Substitutions in a minibinder against Pyropia yezoensis ycf52

The binder covers a surface of ycf52, an uncharacterized N-acetyltransferase from Pyropia yezoensis, made up of an exposed strand edge, nearby helices bearing aromatic and aliphatic side chains, and a stretch rich in charged residues. All structures and binding effects described here are computed, and none has been measured.

Target sequence: MIFWKNFFQNSNINASSEKNFKKLIVLDKTCDKIEFKDIYLSSNKNINLYELEQLCDSVGWVKRPLKKVKIALKNSSIIISLIQKKDANSKLVGFARATSDNGFNATIWDVVIHPDFQGLGLGKVVIHQLIQQLRQAEISTITLFAEPDVVSFYKKLGFIKDPDGVKGMFWYPR

Starting binder, 67 residues: YYVLMPDADPVVLTAKNGKEVLAIPVTDLDGNPKTVYIFEDKDGSLRARPIDAKDANDATLDAIAAQ

Backbone model:
């Protein structure tokens, strides 16, 4: 059997016809063999809230009210998710979103990769996709708020800390 | 690991020796364009070879198909 016919006839591969849905290619550098992790990148804004809650819980986030999460997703300009599809099952394993005025500025929020899928560069994938789509929309400024332990990660992706001495300032309810 | 993001649908290419190889235009994590060639090894297992897009030519295809 010609191997590429299985590639096109497989529902996981044929899903590439959906514009917002791409199968990631994960290769083991040491053996030139394909490591099909069955991980897909999706830009679909229709997110399963339960799966997002489970993903956030897996990285130790404090549970957020689902009503507010739903509002946040609705008002996000771009949502990037990573989905593992295995047989008939799917699992949300990565997530990030951006909010924007759609003219000048966008801010990246809620970057999370499931612990079992860390170490593969998937965090870089979701950020790269957000930047690419925001740049295609001609957004001038892309910002985020990084915890101290991930500042170096974002610096390697080209983010600049406190450009021109500009500071972030936070207001908290008392 | 390489994590590669497809930029377009795969195409099937035929090398000089008549073997078919799947070619997928991709971008790596550093933003570098590549082509991933997927081919069947002599033992029937699928192999993948990412090649810089500038080097994705007929000679590279023929060399990959000869493996």

In the starting model, the binder's first strand pairs with the target backbone at I25 and L27, and its fifth strand pairs at target D32. Each candidate is compared with the parent sequence, meaning the best design up to that point. Substitutions always refer to binder positions.

1. F39I changes a fourth-strand phenylalanine that only grazes target F3. The candidate comes out level with the parent sequence in the prediction and is not kept. Isoleucine makes no lasting target contact, and a few contacts elsewhere drop away. The ring probably contributes little to the interface.

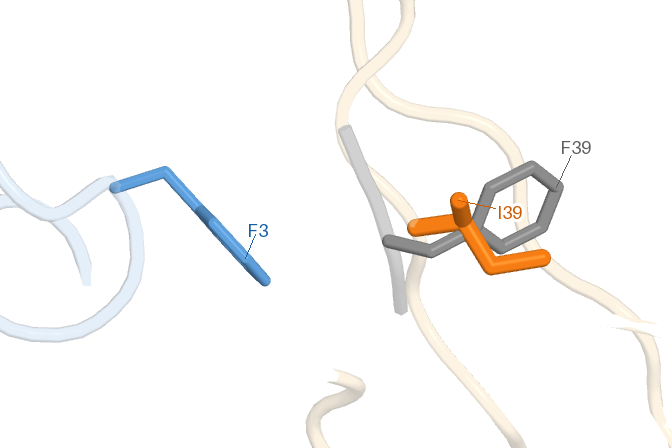
F39I beside target F3, with the old side chain in gray, the new one in orange and target residues in blue. Each close-up shows one of several predicted models, with close polar atoms joined by dashes; only those that persist from model to model count as bonds in the text.

2. R47S replaces a fifth-strand arginine that hydrogen-bonds to the backbone of target C31 and lies against D32 and K33. The prediction is essentially unchanged, so arginine stays. Serine hardly reaches the target, but binder D41 and S45 gain polar contacts with target K33, which may offset the loss.

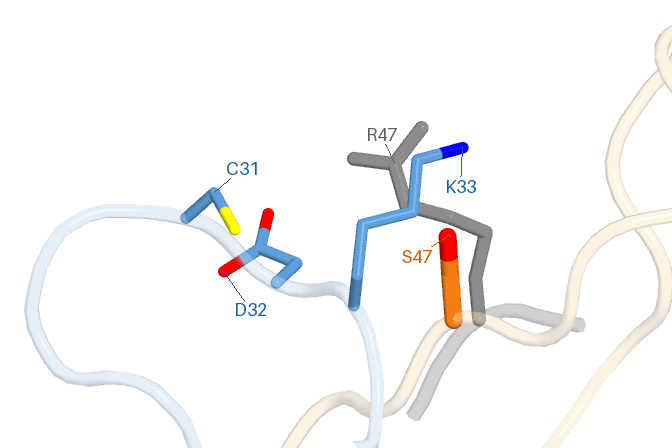
R47S with target C31, D32 and K33.

3. Y2E alters a first-strand tyrosine that shares a backbone hydrogen bond with target L27 and rests against L27 and K29. This candidate comes out ahead in the prediction and becomes the parent sequence. Glutamate keeps the backbone bond and the contact with target K29. An acid beside that lysine plausibly helps, although this model shows no salt bridge.

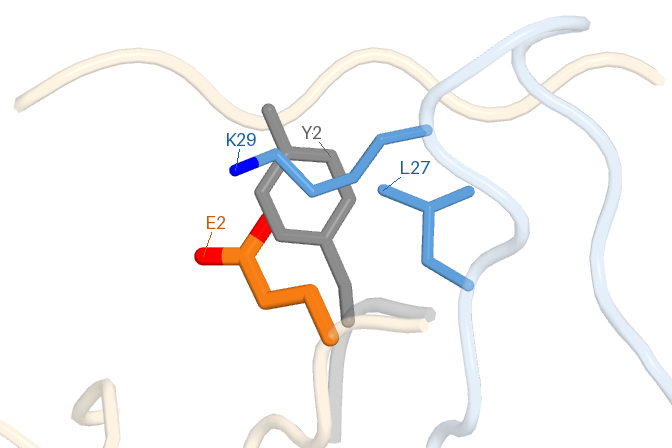
Y2E with target L27 and K29.

4. T27Y enlarges a third-strand threonine that has no steady contact with the target. It finishes even in the prediction and is set aside. The tyrosine just brushes target Q129 and Q132, apparently burying too little surface to matter.

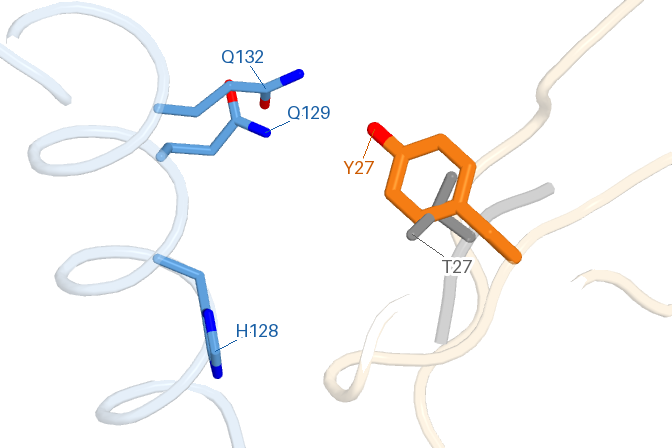
T27Y near target H128, Q129 and Q132.

5. L4Y puts a ring in place of a first-strand leucine whose backbone pairs with target I25. Neither sequence leads in the prediction, and leucine remains. Tyrosine preserves the pairing and lies across target I25 and L27, while binder E2 forms a salt bridge with target K29. The site seems to have room for an aromatic side chain without rewarding it.

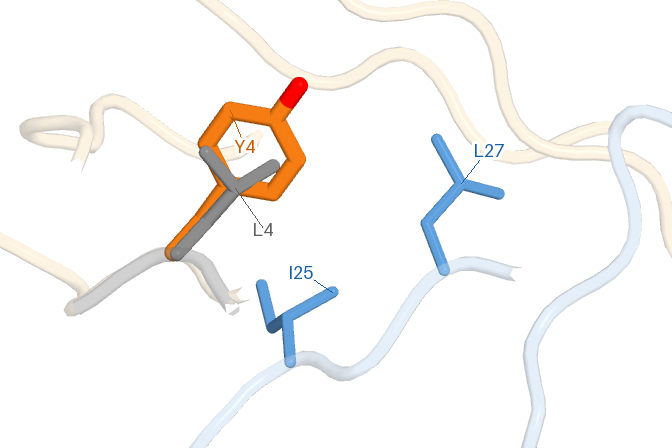
L4Y with target I25 and L27.

6. P6A exchanges a first-strand proline that touches target K23 and I25. The prediction puts the candidate ahead, and A6 is carried forward. Alanine still touches target K23 and now makes a backbone hydrogen bond with it. Proline lacks an amide hydrogen and restricts the backbone, so replacing it probably lets the strand pairing extend.

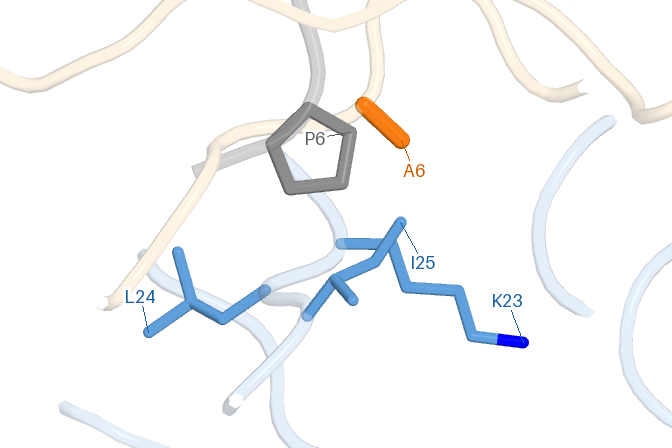
P6A alongside target K23, L24 and I25.

7. L46E places an acid on the fifth strand, where leucine contacts target W4. It comes out ahead in the prediction and joins the parent sequence. Glutamate makes only glancing contact with target D32, K33 and K37. The nearby lysines may favor its negative charge, but the contacts do not clearly explain the gain.

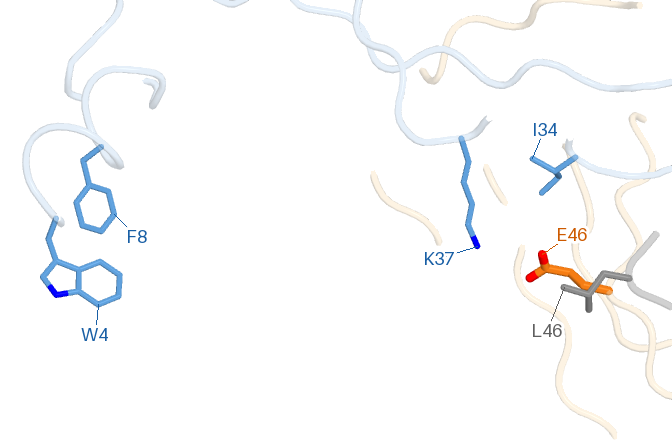
L46E with target W4, F8, I34 and K37.

8. L4A shortens the leucine that pairs with target I25 and, in the current parent sequence, leans on target L27. The candidate falls far behind in the prediction and is dropped. The backbone bond survives, but the L27 contact disappears, as do those of binder V3 with target L122 and binder I24 with target I25. A bulky side chain here likely supports the surrounding hydrophobic packing.

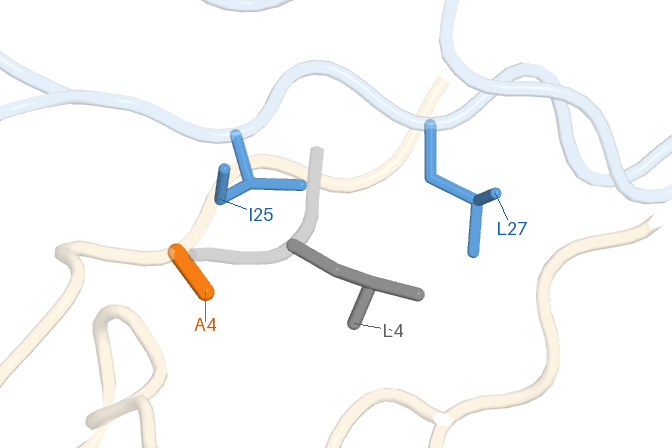
L4A with target I25 and L27.

9. L4K+A6S changes the same leucine, at target I25 and L27, together with the alanine paired to target K23. The pair comes out far behind in the prediction, and neither substitution is kept. The binder cannot be placed reliably, so its new contacts are unknown. A charge at the hydrophobic site of position 4 is a plausible cause, though its effect cannot be separated from the serine's.

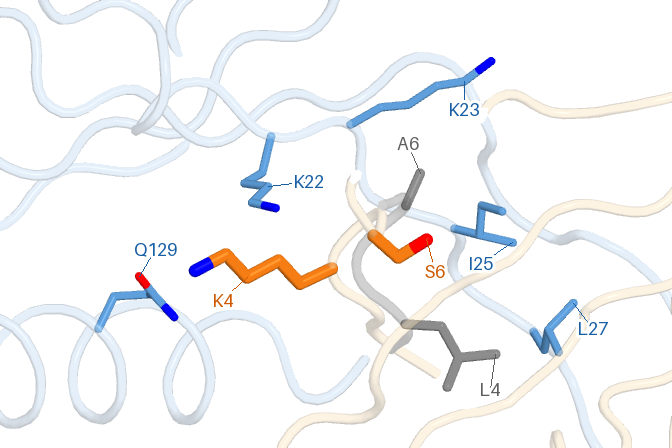
L4K+A6S laid onto the parent sequence's pose, with target K22, K23, I25, L27 and Q129.

10. Y1F removes the hydroxyl from the terminal tyrosine, which sits against target V26, D28, E35 and L120. The result is a tie in the prediction, and tyrosine stays. Phenylalanine touches the same residues, suggesting that the ring supplies the contact and the hydroxyl is dispensable.

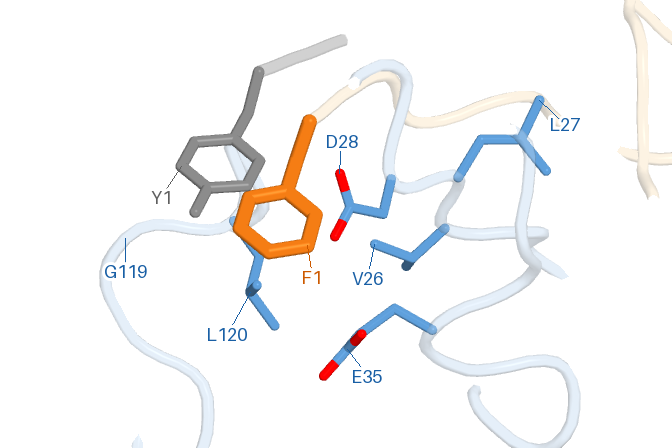
Y1F among target V26, L27, D28, E35, G119 and L120.

11. R47Y+R49H replaces two fifth-strand arginines. Binder R47 bonds to the backbone of target C31, touches D32 and lies near the like charge of K33, while binder R49 forms a salt bridge with target D32. In the prediction this candidate lands behind, so both arginines remain. Tyrosine rests on target D32 and K33 without the hydrogen bond, and histidine scarcely reaches D32. Losing both polar interactions may be the cost, but neither substitution is tested alone.

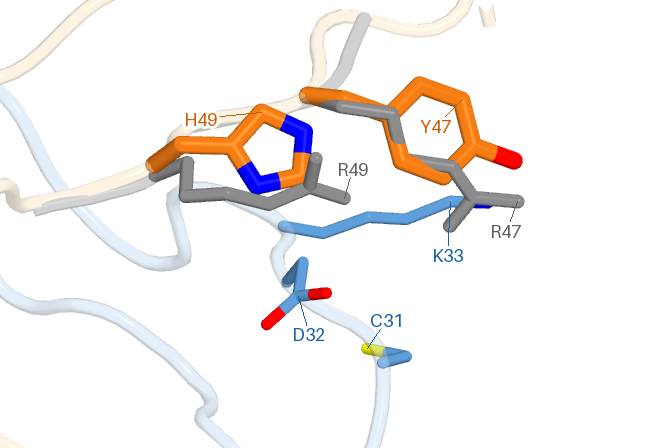
R47Y+R49H with target C31, D32 and K33, the old binder laid onto the new pose.

12. L4E introduces an acid at the leucine that pairs with target I25 and touches L27. The prediction leaves it far behind, and leucine is retained. No dependable model of the complex emerges. Burying a carboxylate against these aliphatic residues is probably costly, consistent with a site that accepts leucine or tyrosine and disfavors alanine.

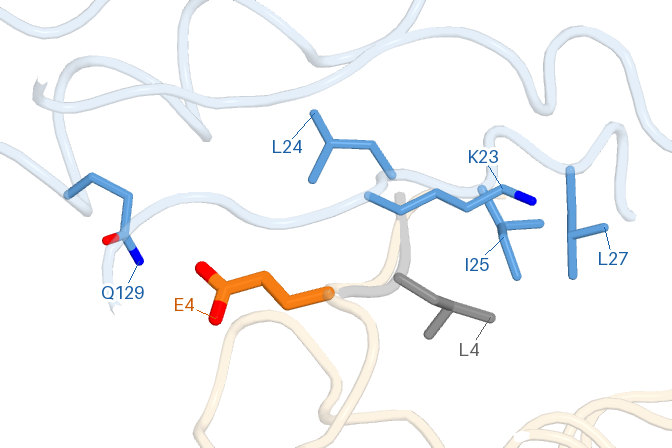
L4E laid onto the parent sequence's pose, with target K23, L24, I25, L27 and Q129.

13. R49V swaps out the arginine that forms a salt bridge with target D32. It comes out level in the prediction and is not adopted. Valine touches D32, and binder R47 takes over the salt bridge while giving up its bond to target C31. One arginine in this area may be enough, which would also fit candidates 2 and 11.

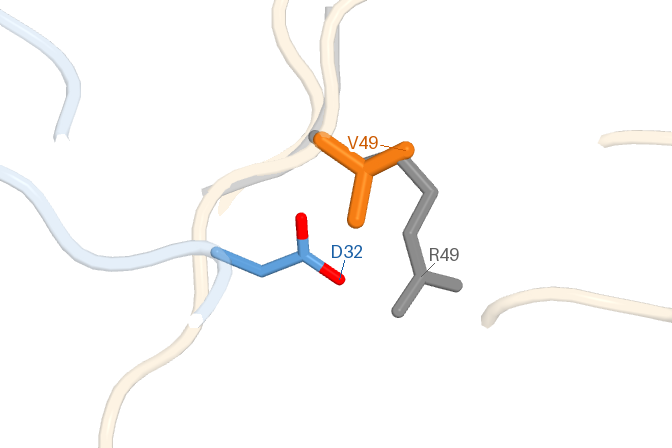
R49V beside target D32.

14. V36L+E40A changes two fourth-strand residues, neither in steady contact with the target. Together they come out ahead in the prediction, and both enter the parent sequence. The longer leucine reaches target I25, while alanine makes no lasting contact. Added hydrophobic packing is a reasonable explanation, but removing the acid could also contribute, and the credit cannot be divided.

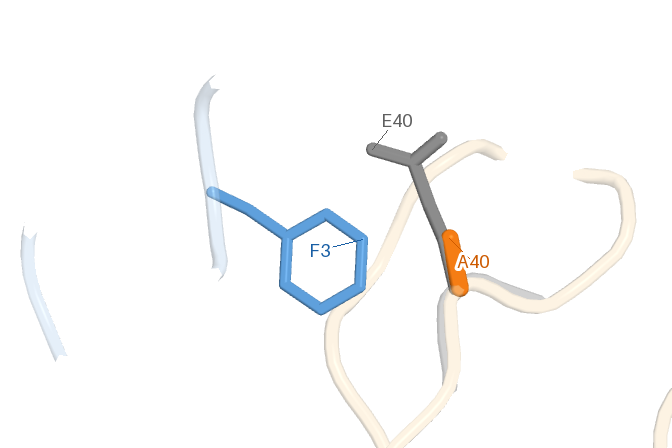
E40A, one substitution of the pair, near target F3, with the old binder laid onto the new pose.

15. E2Q neutralizes the glutamate that pairs with target L27 and now forms a salt bridge with K29. The prediction shows no real difference, so glutamate stays. Glutamine loses the salt bridge but keeps the backbone bond and still touches target K29. The earlier gain over tyrosine may therefore owe more to a flexible polar side chain than to charge.

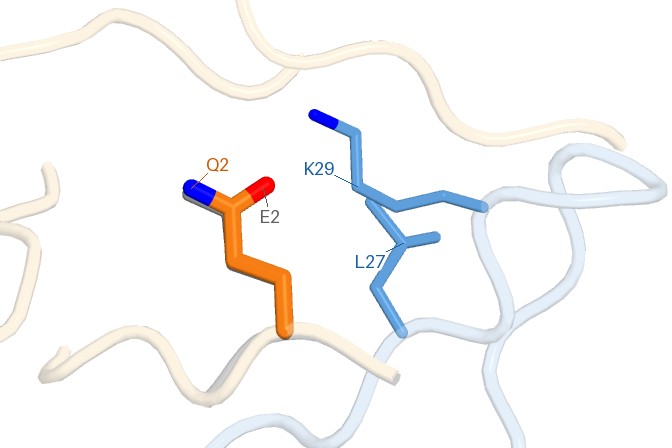
E2Q with target L27 and K29.

16. P10S replaces a loop proline resting against target F8. The candidate runs even with the parent sequence in the prediction and is not carried forward. Serine has no persistent target contact, so this small patch of packing appears expendable.

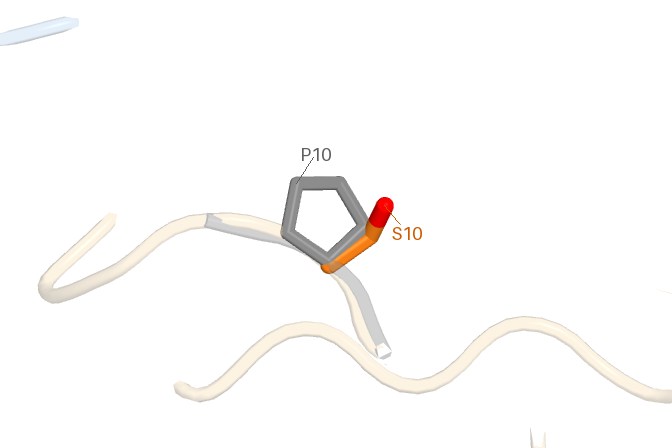
P10S with the old binder laid onto the new pose and no target residue close enough to draw.

17. S45E lengthens a fifth-strand serine that lightly touches target K33. This comes out level in the prediction, and serine remains. Glutamate does form a salt bridge with K33, but the attraction may do little more than repay the cost of displacing water from the charges.

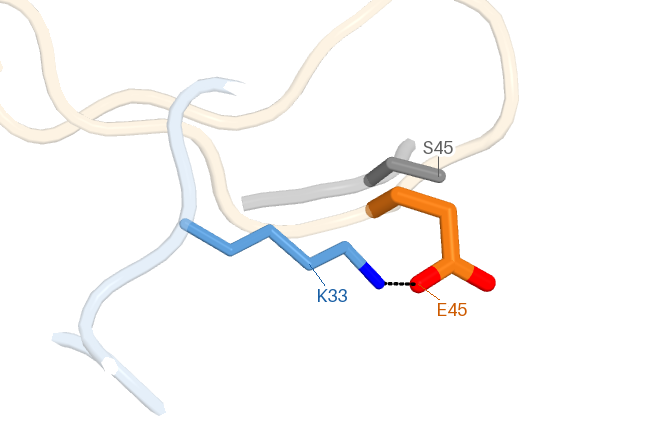
S45E beside target K33.

The best design is candidate 14, which carries Y2E+P6A+V36L+E40A+L46E. It comes out far ahead of the starting binder in the prediction, and its interface is modelled with confidence.

Final binder: YEVLMADADPVVLTAKNGKEVLAIPVTDLDGNPKTLYIFADKDGSERARPIDAKDANDATLDAIAAQ

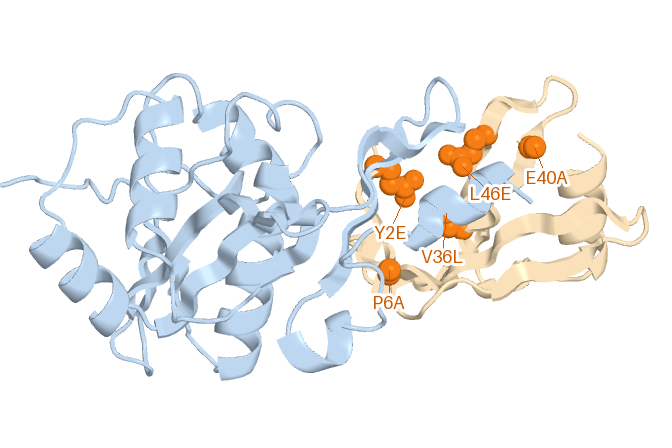
The final complex, with the target in pale blue, the binder in pale orange and side chains that differ from the start as orange spheres.

Against this target, the predictions favor a first strand that pairs through binder positions 2, 4 and 6 with target L27, I25 and K23. Position 4 is the most sensitive of those tested and calls for a bulky, largely nonpolar side chain such as leucine or tyrosine. Position 2 does better with glutamate than tyrosine, and glutamine serves about as well. Position 6 prefers alanine to proline, and position 1 accepts tyrosine or phenylalanine.

Around that strand, the favored design covers target F7, F8, I25 and I34 with aliphatic side chains at binder positions 22, 24, 36 and 38, though their individual contributions are untested. On the fifth strand, the predictions favor glutamate over leucine at 46 and appear to favor keeping an arginine at 47 or 49, near target D32. The changes to avoid are a small or charged residue at 4, proline at 6, and replacing both arginines together. Extra contacts at the rim, from tyrosine at 27 or glutamate at 45, bring no predicted gain in binding.